Researcher: The binder covers a patch of helices and loops on dephospho-CoA kinase from a Cryomorphaceae bacterium, where exposed aromatic side chains lie among charged ones. It is a nanobody, numbered sequentially rather than by an antibody scheme.

Target: MKRVFCVTGGIGSGKSTVCKLIENKGMHVYYSDERAKFLMSYNEDLKRKIVKIFGNKSYQSNGTLDRSFLSAKIFADNSLKAALEKLVHPFVRSDFDQWLLQNDALIVFKESALVFETSDGSCQEILVIITEQELRVQRVLERSPELSRTDVMNRISNQTSDQIRRDGSSFIIENNADKTTLEQQVDYFLASVI

Starting nanobody: QVQLVESGGGLVQPGGSLRLSCAASGSFETILNMGWYRQAPGEQRESVASMTKRGYTLYADSVKGRFTISRDNAKNTVALQMNSLKPEDTAVYYCHALIKVRGREEDYWGQGTQVTVSS

Here is the predicted structure of the unmutated complex.
Amino acid sequence: MKRVFCVTGGIGSGKSTVCKLIENKGMHVYYSDERAKFLMSYNEDLKRKIVKIFGNKSYQSNGTLDRSFLSAKIFADNSLKAALEKLVHPFVRSDFDQWLLQNDALIVFKESALVFETSDGSCQEILVIITEQELRVQRVLERSPELSRTDVMNRISNQTSDQIRRDGSSFIIENNADKTTLEQQVDYFLASVI
Amino acid sequence: QVQLVESGGGLVQPGGSLRLSCAASGSFETILNMGWYRQAPGEQRESVASMTKRGYTLYADSVKGRFTISRDNAKNTVALQMNSLKPEDTAVYYCHALIKVRGREEDYWGQGTQVTVSS
């Protein structure tokens, strides 16, 4: 029986760093957000459906995704954000199912930012990365200097709380220290589940 | 100063094959996606095949089973093997890459190479 571990956490928590560490240890990781963006850029059925809801300005004249246009639309309107997520979710789910069928490992990992917000049914077990809010803000601002503190706080407020994440998760990693400490926590986690 | 250089287009009979190649050069951090778009006269440019750095691929429905994309991350190259070519595949084919340069992801394009399928 194949086990699917979802790795989740709020913006700036270090979720992607944990996933890279897991992958570097030889595990198989499905990067849901990367795959979603790739599908939105290149899957013709999904592109047509996005244009139907959000208009032709969703894609530039050369065919590439207009990331700024869509980001602005969903930032300004939570109902449009929900509509985009509902539209994209089946394509990502189908893509994940195909990836899973092509993978013969007994344990796989899925990076997913919105596990609790979207009730992702593919997550059998959940590892959550918890990081103090101010540290999350500082990490996001350092990584993305074009964002304001207000932009980051709005993104945090649109995500679920750390209490909900703790209550719903099988495993917790507190990522408030350096990367060496984080790697040791990942090693301990992997030893406990493999 | 990133450049994409394409090669491999030409004239071929229906049912024939061509291989397109594209190399990226210049100063950049990483190439996230590489692939091919095409544009026939009077039509919009459309994605044909694309591949991520991790090897994930997507093909337009019209080319599935006939075209194969491959990528050499060490050489920063992408290729498109086009088999069983049809007259409707006639277009200018453009190499495309999504490349991270100084922390920003930007789209880059080749000059285009003509593929003509006619008897």

Modeller: Every structure and binding effect here is computed, not measured. Each trial changes the best nanobody so far, the incumbent.

Researcher: The first trial makes T52S, L58V and R104K. In CDR2, Thr52 rests on target Phe38, and Leu58 on Phe38, Leu39 and Tyr42. Arg104 in CDR3 has no stable contact.

Modeller: It comes out ahead in the prediction and becomes the incumbent. Ser52 keeps Phe38, Val58 gives up Leu39, and Lys104 stays free. Target Tyr42 gains a hydrogen bond from binder Asn33 and packing from His96. Smaller side chains may let the binder settle closer, though no substitution is tested alone.

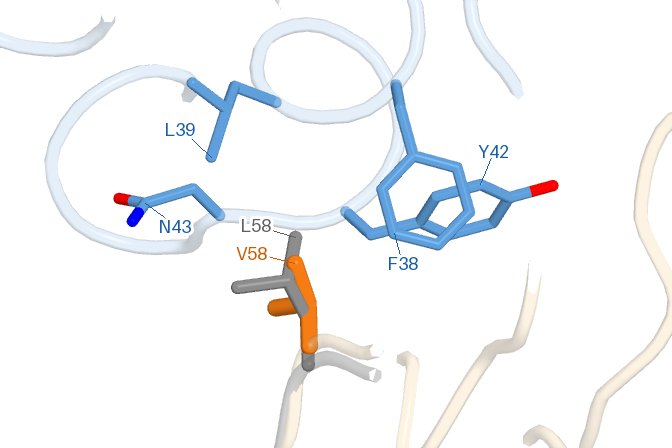
L58V beside Phe38, Leu39 and Tyr42, with the old side chain gray, the new one orange and target residues blue. Each close-up shows one of several predicted models, with close polar atoms joined by dashes; a bond that most other predictions lack is treated as absent in the text.

Researcher: Next come N33W, L98T and D107N. Asn33 in CDR1 touches target Phe38 and Tyr42. In CDR3, Leu98 lies against target Arg67, while Asp107 salt-bridges to it and touches Thr64.

Modeller: Predicted affinity falls sharply, and no reliable pose emerges. Tryptophan may crowd the aromatic pair, and neutral asparagine cannot make the salt bridge.

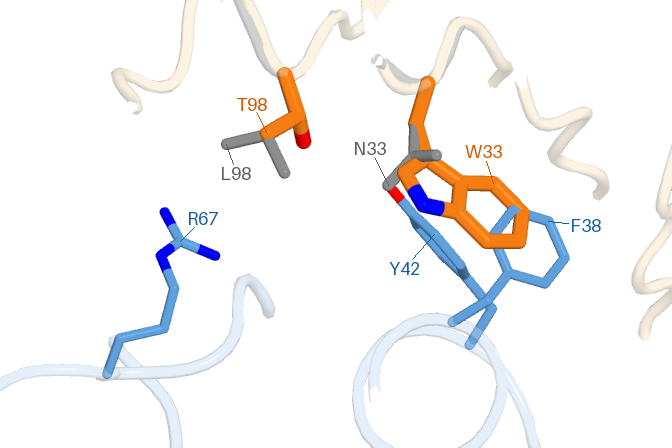
N33W and L98T with target Phe38, Tyr42 and Arg67.

Researcher: What about S52F, R54L and D107N? Ser52 touches target Phe38, and Asp107 pairs with Arg67. CDR2's Arg54 forms salt bridges with target Glu23 and Glu34 and leans on Tyr31.

Modeller: The variant scores far below the incumbent, with its placement uncertain. Removing both charged partners probably costs a lot, and phenylalanine may not fit at 52.

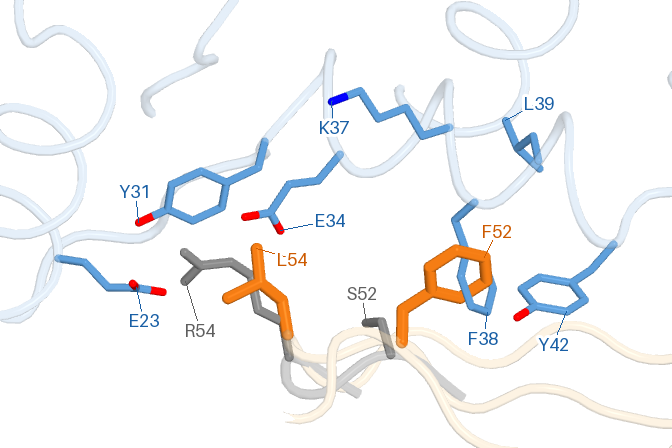
R54L and S52F with target Glu23, Tyr31, Glu34 and Phe38.

Researcher: And M51V, Y56E and K100Q? In CDR2, Met51 grazes target Phe38, and Tyr56 lies against Arg35 and Phe38. Lys100 in CDR3 has no lasting partner.

Modeller: This comes out behind in the prediction. Val51 and Gln100 change little. Glu56 forms a salt bridge with target Arg35 but loses Phe38, binder Arg54 stops packing on target Glu34, and binder Asp61 nears the similarly charged target Glu44. The new ion pair apparently cannot offset these costs.

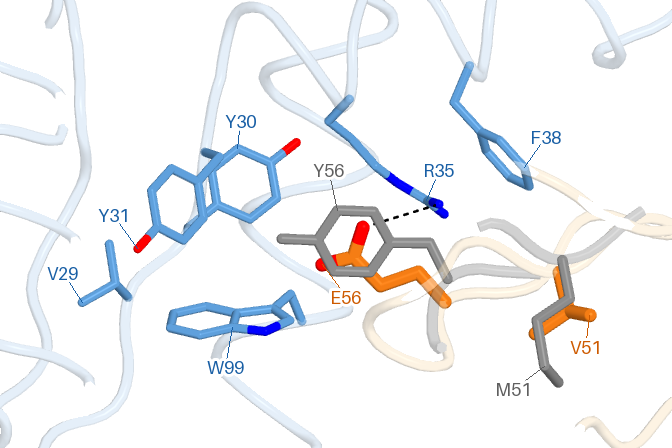
Y56E and M51V with target Tyr31, Arg35 and Phe38.

Researcher: Now Y56V, V58W and H96I. Tyr56 covers target Arg35 and Phe38, Val58 meets Phe38 and Tyr42, and CDR3's His96 touches Tyr42.

Modeller: They are predicted to be very damaging, leaving no dependable pose. Valine may be too short at 56 and tryptophan too bulky at 58.

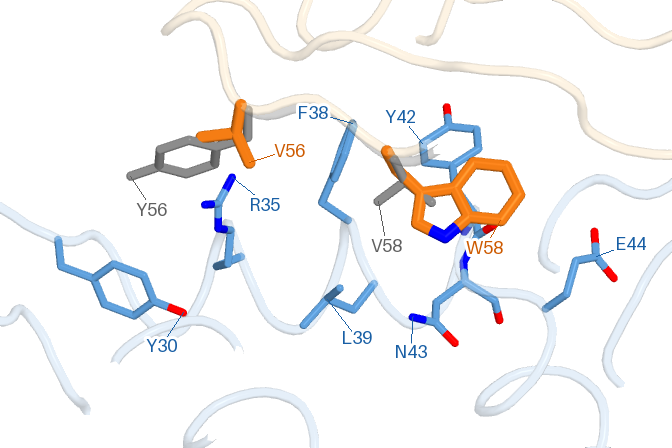
V58W and Y56V with target Arg35, Phe38 and Tyr42.

Researcher: How do N33W, Y56F and R102M fare? Asn33 touches target Phe38 and hydrogen-bonds to Tyr42, Tyr56 meets Arg35 and Phe38, and CDR3's Arg102 holds nothing steadily.

Modeller: Predicted affinity falls steeply. Phe56 keeps both contacts and Met102 makes none. Trp33 spreads over target Lys37, Phe38, Ser41 and Tyr42, but loses the hydrogen bond, and binder His96 leaves Tyr42. Framework Tyr37 and Ser47 form new hydrogen bonds, suggesting that the large ring shifts the binder. More contacts need not mean a better fit.

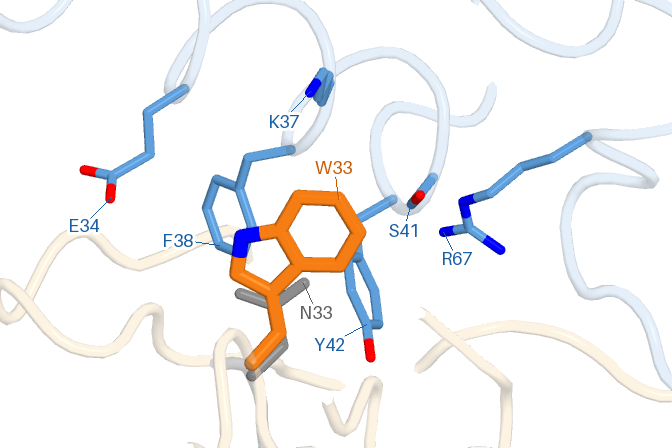
N33W with target Lys37, Phe38, Ser41 and Tyr42.

Researcher: Then V58M, K100R and R102D. Val58 sits on target Phe38 and Tyr42, while Lys100 and Arg102 lack steady contacts.

Modeller: This scores above the incumbent and replaces it, so all three carry forward. Met58 adds target Asn43, while Arg100 and Asp102 remain unengaged. Binder Tyr56 now packs against and hydrogen-bonds to target Asp95, and binder Asp61 moves away from target Asp45, though His96 loses Tyr42. Methionine's flexible reach and reduced charge repulsion may both help.

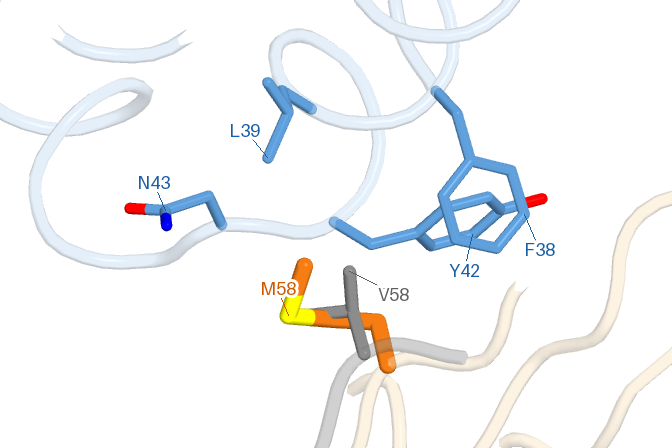
V58M with target Phe38, Leu39, Tyr42 and Asn43.

Researcher: Consider N33G, Y56L and L98Q. Asn33 touches target Phe38 and Tyr42, Tyr56 spans Arg35, Phe38, Leu39 and Asp95, and Leu98 meets Arg67.

Modeller: The variant comes out far behind in the prediction, without a trustworthy pose. Glycine has no side chain to pack, and leucine lacks tyrosine's flat face, so Phe38 plausibly loses cover twice.

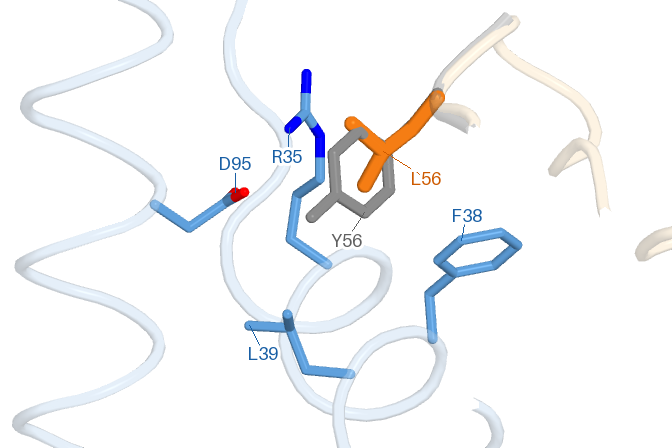
Y56L with target Arg35, Phe38, Leu39 and Asp95.

Researcher: Suppose R54N accompanies Y56L and L98Q. Arg54 bridges target Glu23 and Glu34, Tyr56 lies between Arg35 and Asp95 and their neighbours, and Leu98 touches Arg67.

Modeller: Predicted affinity falls a long way, and the docking is unresolved. Asparagine is short and uncharged, so it is unlikely to hold both glutamates.

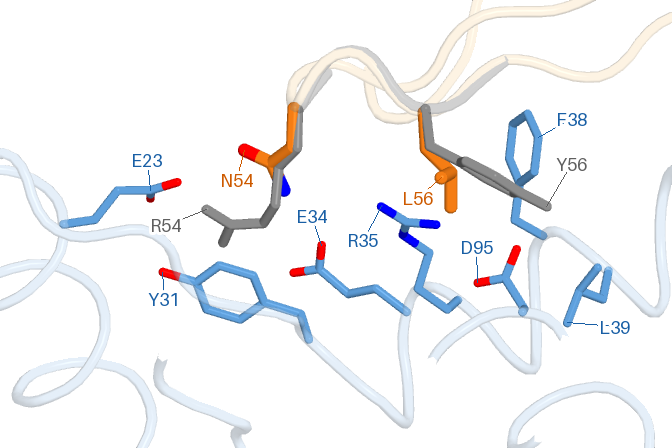
Y56L and R54N with target Glu23, Glu34, Arg35 and Phe38.

Researcher: And N33G, R54N and L98Q? The old residues meet the target's aromatic pair, two glutamates and Arg67, respectively.

Modeller: That scores far below the incumbent, again with no convincing pose. Keeping Tyr56 does not rescue it. These last three trials share L98Q, so it could contribute to each loss.

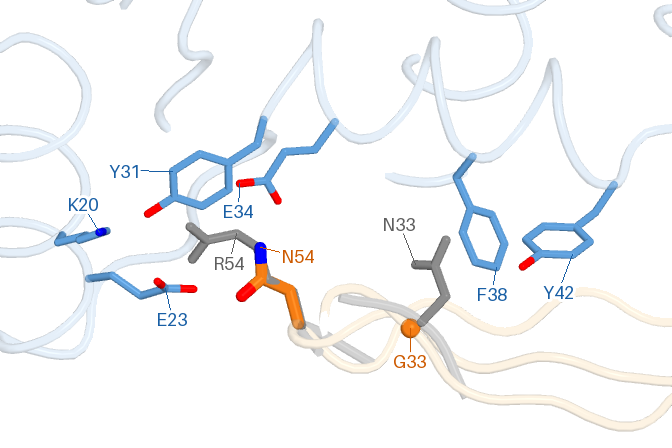
R54N and N33G with target Glu23, Glu34, Phe38 and Tyr42.

Researcher: What of N33D, Y56F and M58L? Asn33 and Met58 both touch target Phe38 and Tyr42, Met58 also reaches Asn43, and Tyr56 hydrogen-bonds to Asp95 beside Arg35, Phe38 and Leu39.

Modeller: They are predicted to be tolerated, about level with the incumbent, which stays. Asp33 keeps its packing and hydrogen-bonds to target Tyr42, which binder His96 touches again. Phe56 retains only Arg35 and Phe38, but Leu58 picks up Leu39. Similar shapes seem to let gains balance losses. This also makes N33W a likelier culprit than Y56F in their shared trial.

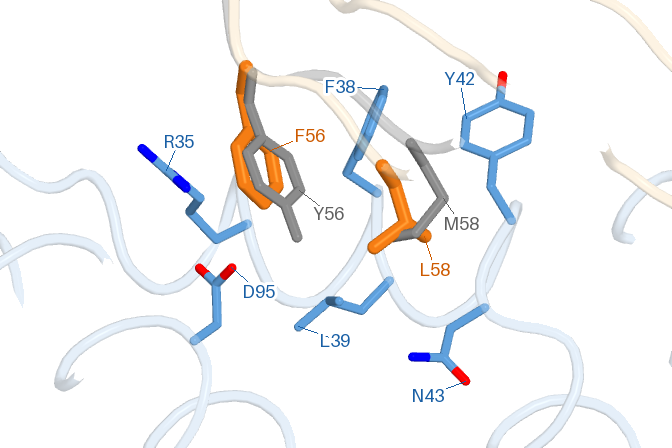
M58L and Y56F with target Phe38, Leu39, Tyr42 and Asp95.

Researcher: Next are M58F, L98Y and D107W. Met58 contacts target Phe38, Tyr42 and Asn43, Leu98 and Asp107 engage Arg67, and Asp107 also meets Thr64.

Modeller: The prediction puts this far behind, with no settled binding mode. Three new aromatic side chains may overfill the interface, and the charge opposite Arg67 is gone.

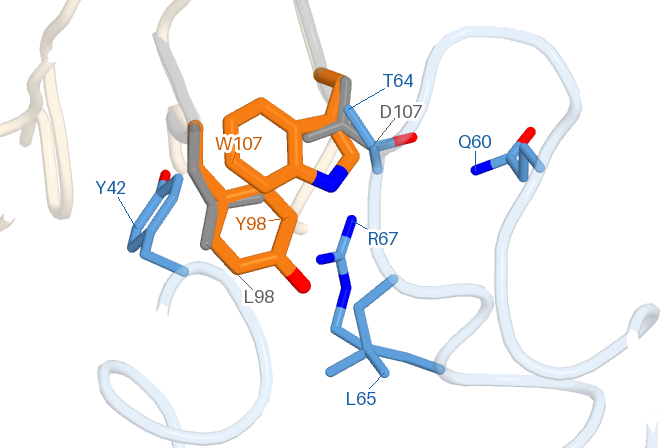
D107W and L98Y with target Thr64, Leu65 and Arg67.

Researcher: What happens with S52F, R54K and Y56T? Ser52 and Tyr56 share target Phe38, Tyr56 also bonds to Asp95, and Arg54 pairs with Glu23 and Glu34.

Modeller: The set is predicted to be severely damaging, and its pose is unclear. Lysine keeps the charge but lacks arginine's broad, branched tip. Crowding at 52 or the lost ring at 56 could equally be responsible.

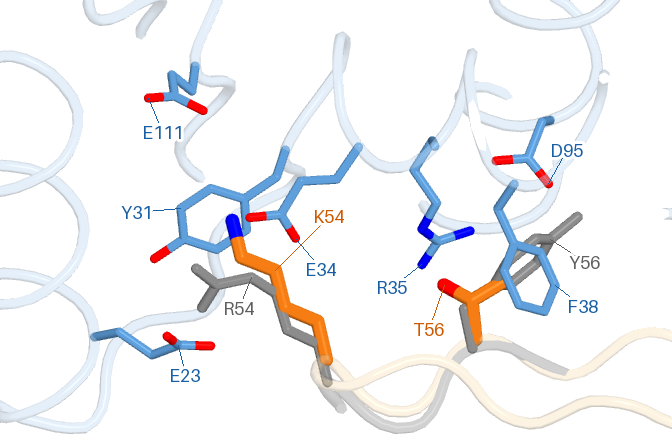
Y56T and R54K with target Glu23, Glu34, Arg35 and Asp95.

Researcher: And N33A, S52A and R54L? Asn33 and Ser52 flank target Phe38, with Asn33 also on Tyr42, while Arg54 holds the glutamates.

Modeller: It scores well below the incumbent and cannot be placed reliably. Leucine offers the acidic patch no countercharge, a likely cost that obscures the alanines' effects.

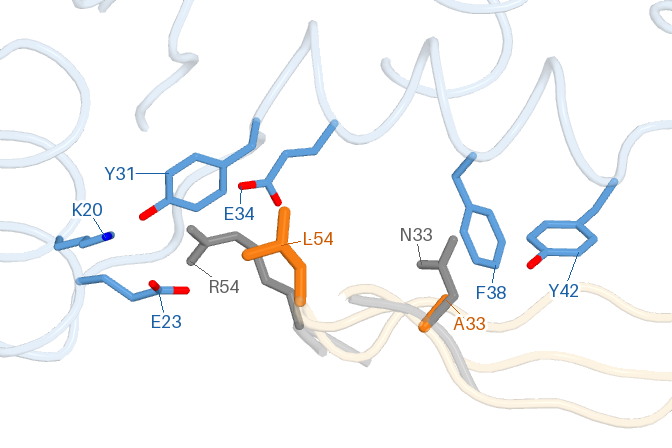
R54L and N33A with target Glu23, Glu34, Phe38 and Tyr42.

Researcher: Take N33I, K53R and R54N. Asn33 meets target Phe38 and Tyr42, CDR2's Lys53 only brushes Glu34, and Arg54 bridges Glu23 and Glu34.

Modeller: Predicted affinity falls heavily, with no credible pose. An arginine next door apparently cannot stand in for Arg54, although branched isoleucine may also fit poorly at 33.

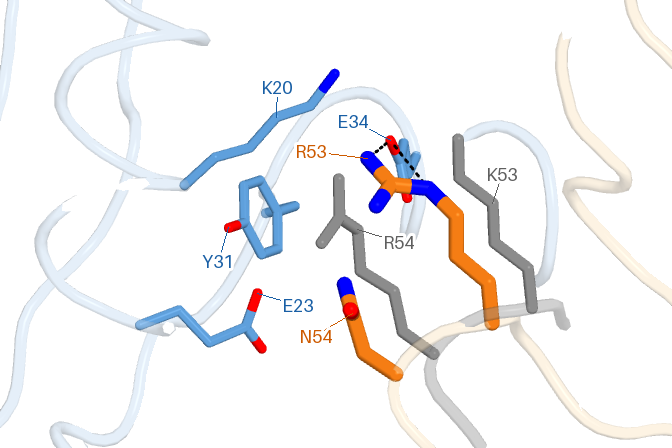
R54N and K53R with target Lys20, Glu23, Tyr31 and Glu34.

Researcher: Which design is best overall?

Modeller: The incumbent from the seventh trial, carrying T52S, L58M, K100R, R102D and R104K. It scores above the start, with moderate confidence in its predicted interface.

Final nanobody: QVQLVESGGGLVQPGGSLRLSCAASGSFETILNMGWYRQAPGEQRESVASMSKRGYTMYADSVKGRFTISRDNAKNTVALQMNSLKPEDTAVYYCHALIRVDGKEEDYWGQGTQVTVSS

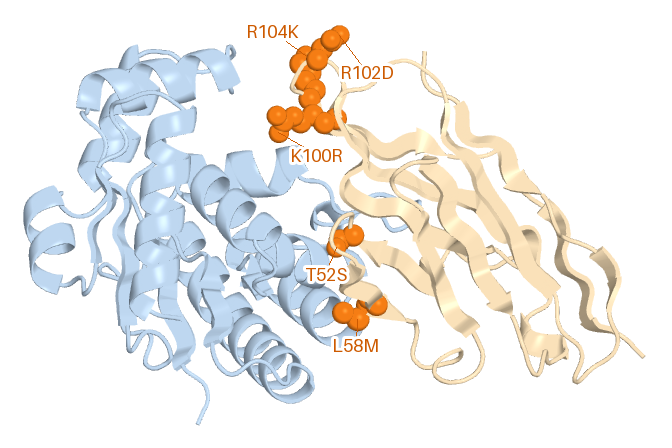
The final complex, with the target pale blue, the binder pale orange and side chains that differ from the start as orange spheres.

Researcher: What does this target want from a binder?

Modeller: The predictions favor close, uncrowded cover of target Phe38 and Tyr42. In the binder, that means asparagine or aspartate at 33, a small residue such as serine at 52, an aromatic ring at 56, and methionine or another aliphatic residue at 58. Framework Tyr37 and Trp109 add packing along the target's nearby loop.

They also favor keeping binder Arg54 opposite target Glu23 and Glu34, and binder Leu98 and Asp107 against target Arg67. Because substitutions always come in groups, each preference is an inference. The changes to avoid are bulky rings at 33, 52 or 58, loss of the ring at 56, and removal of either charged anchor.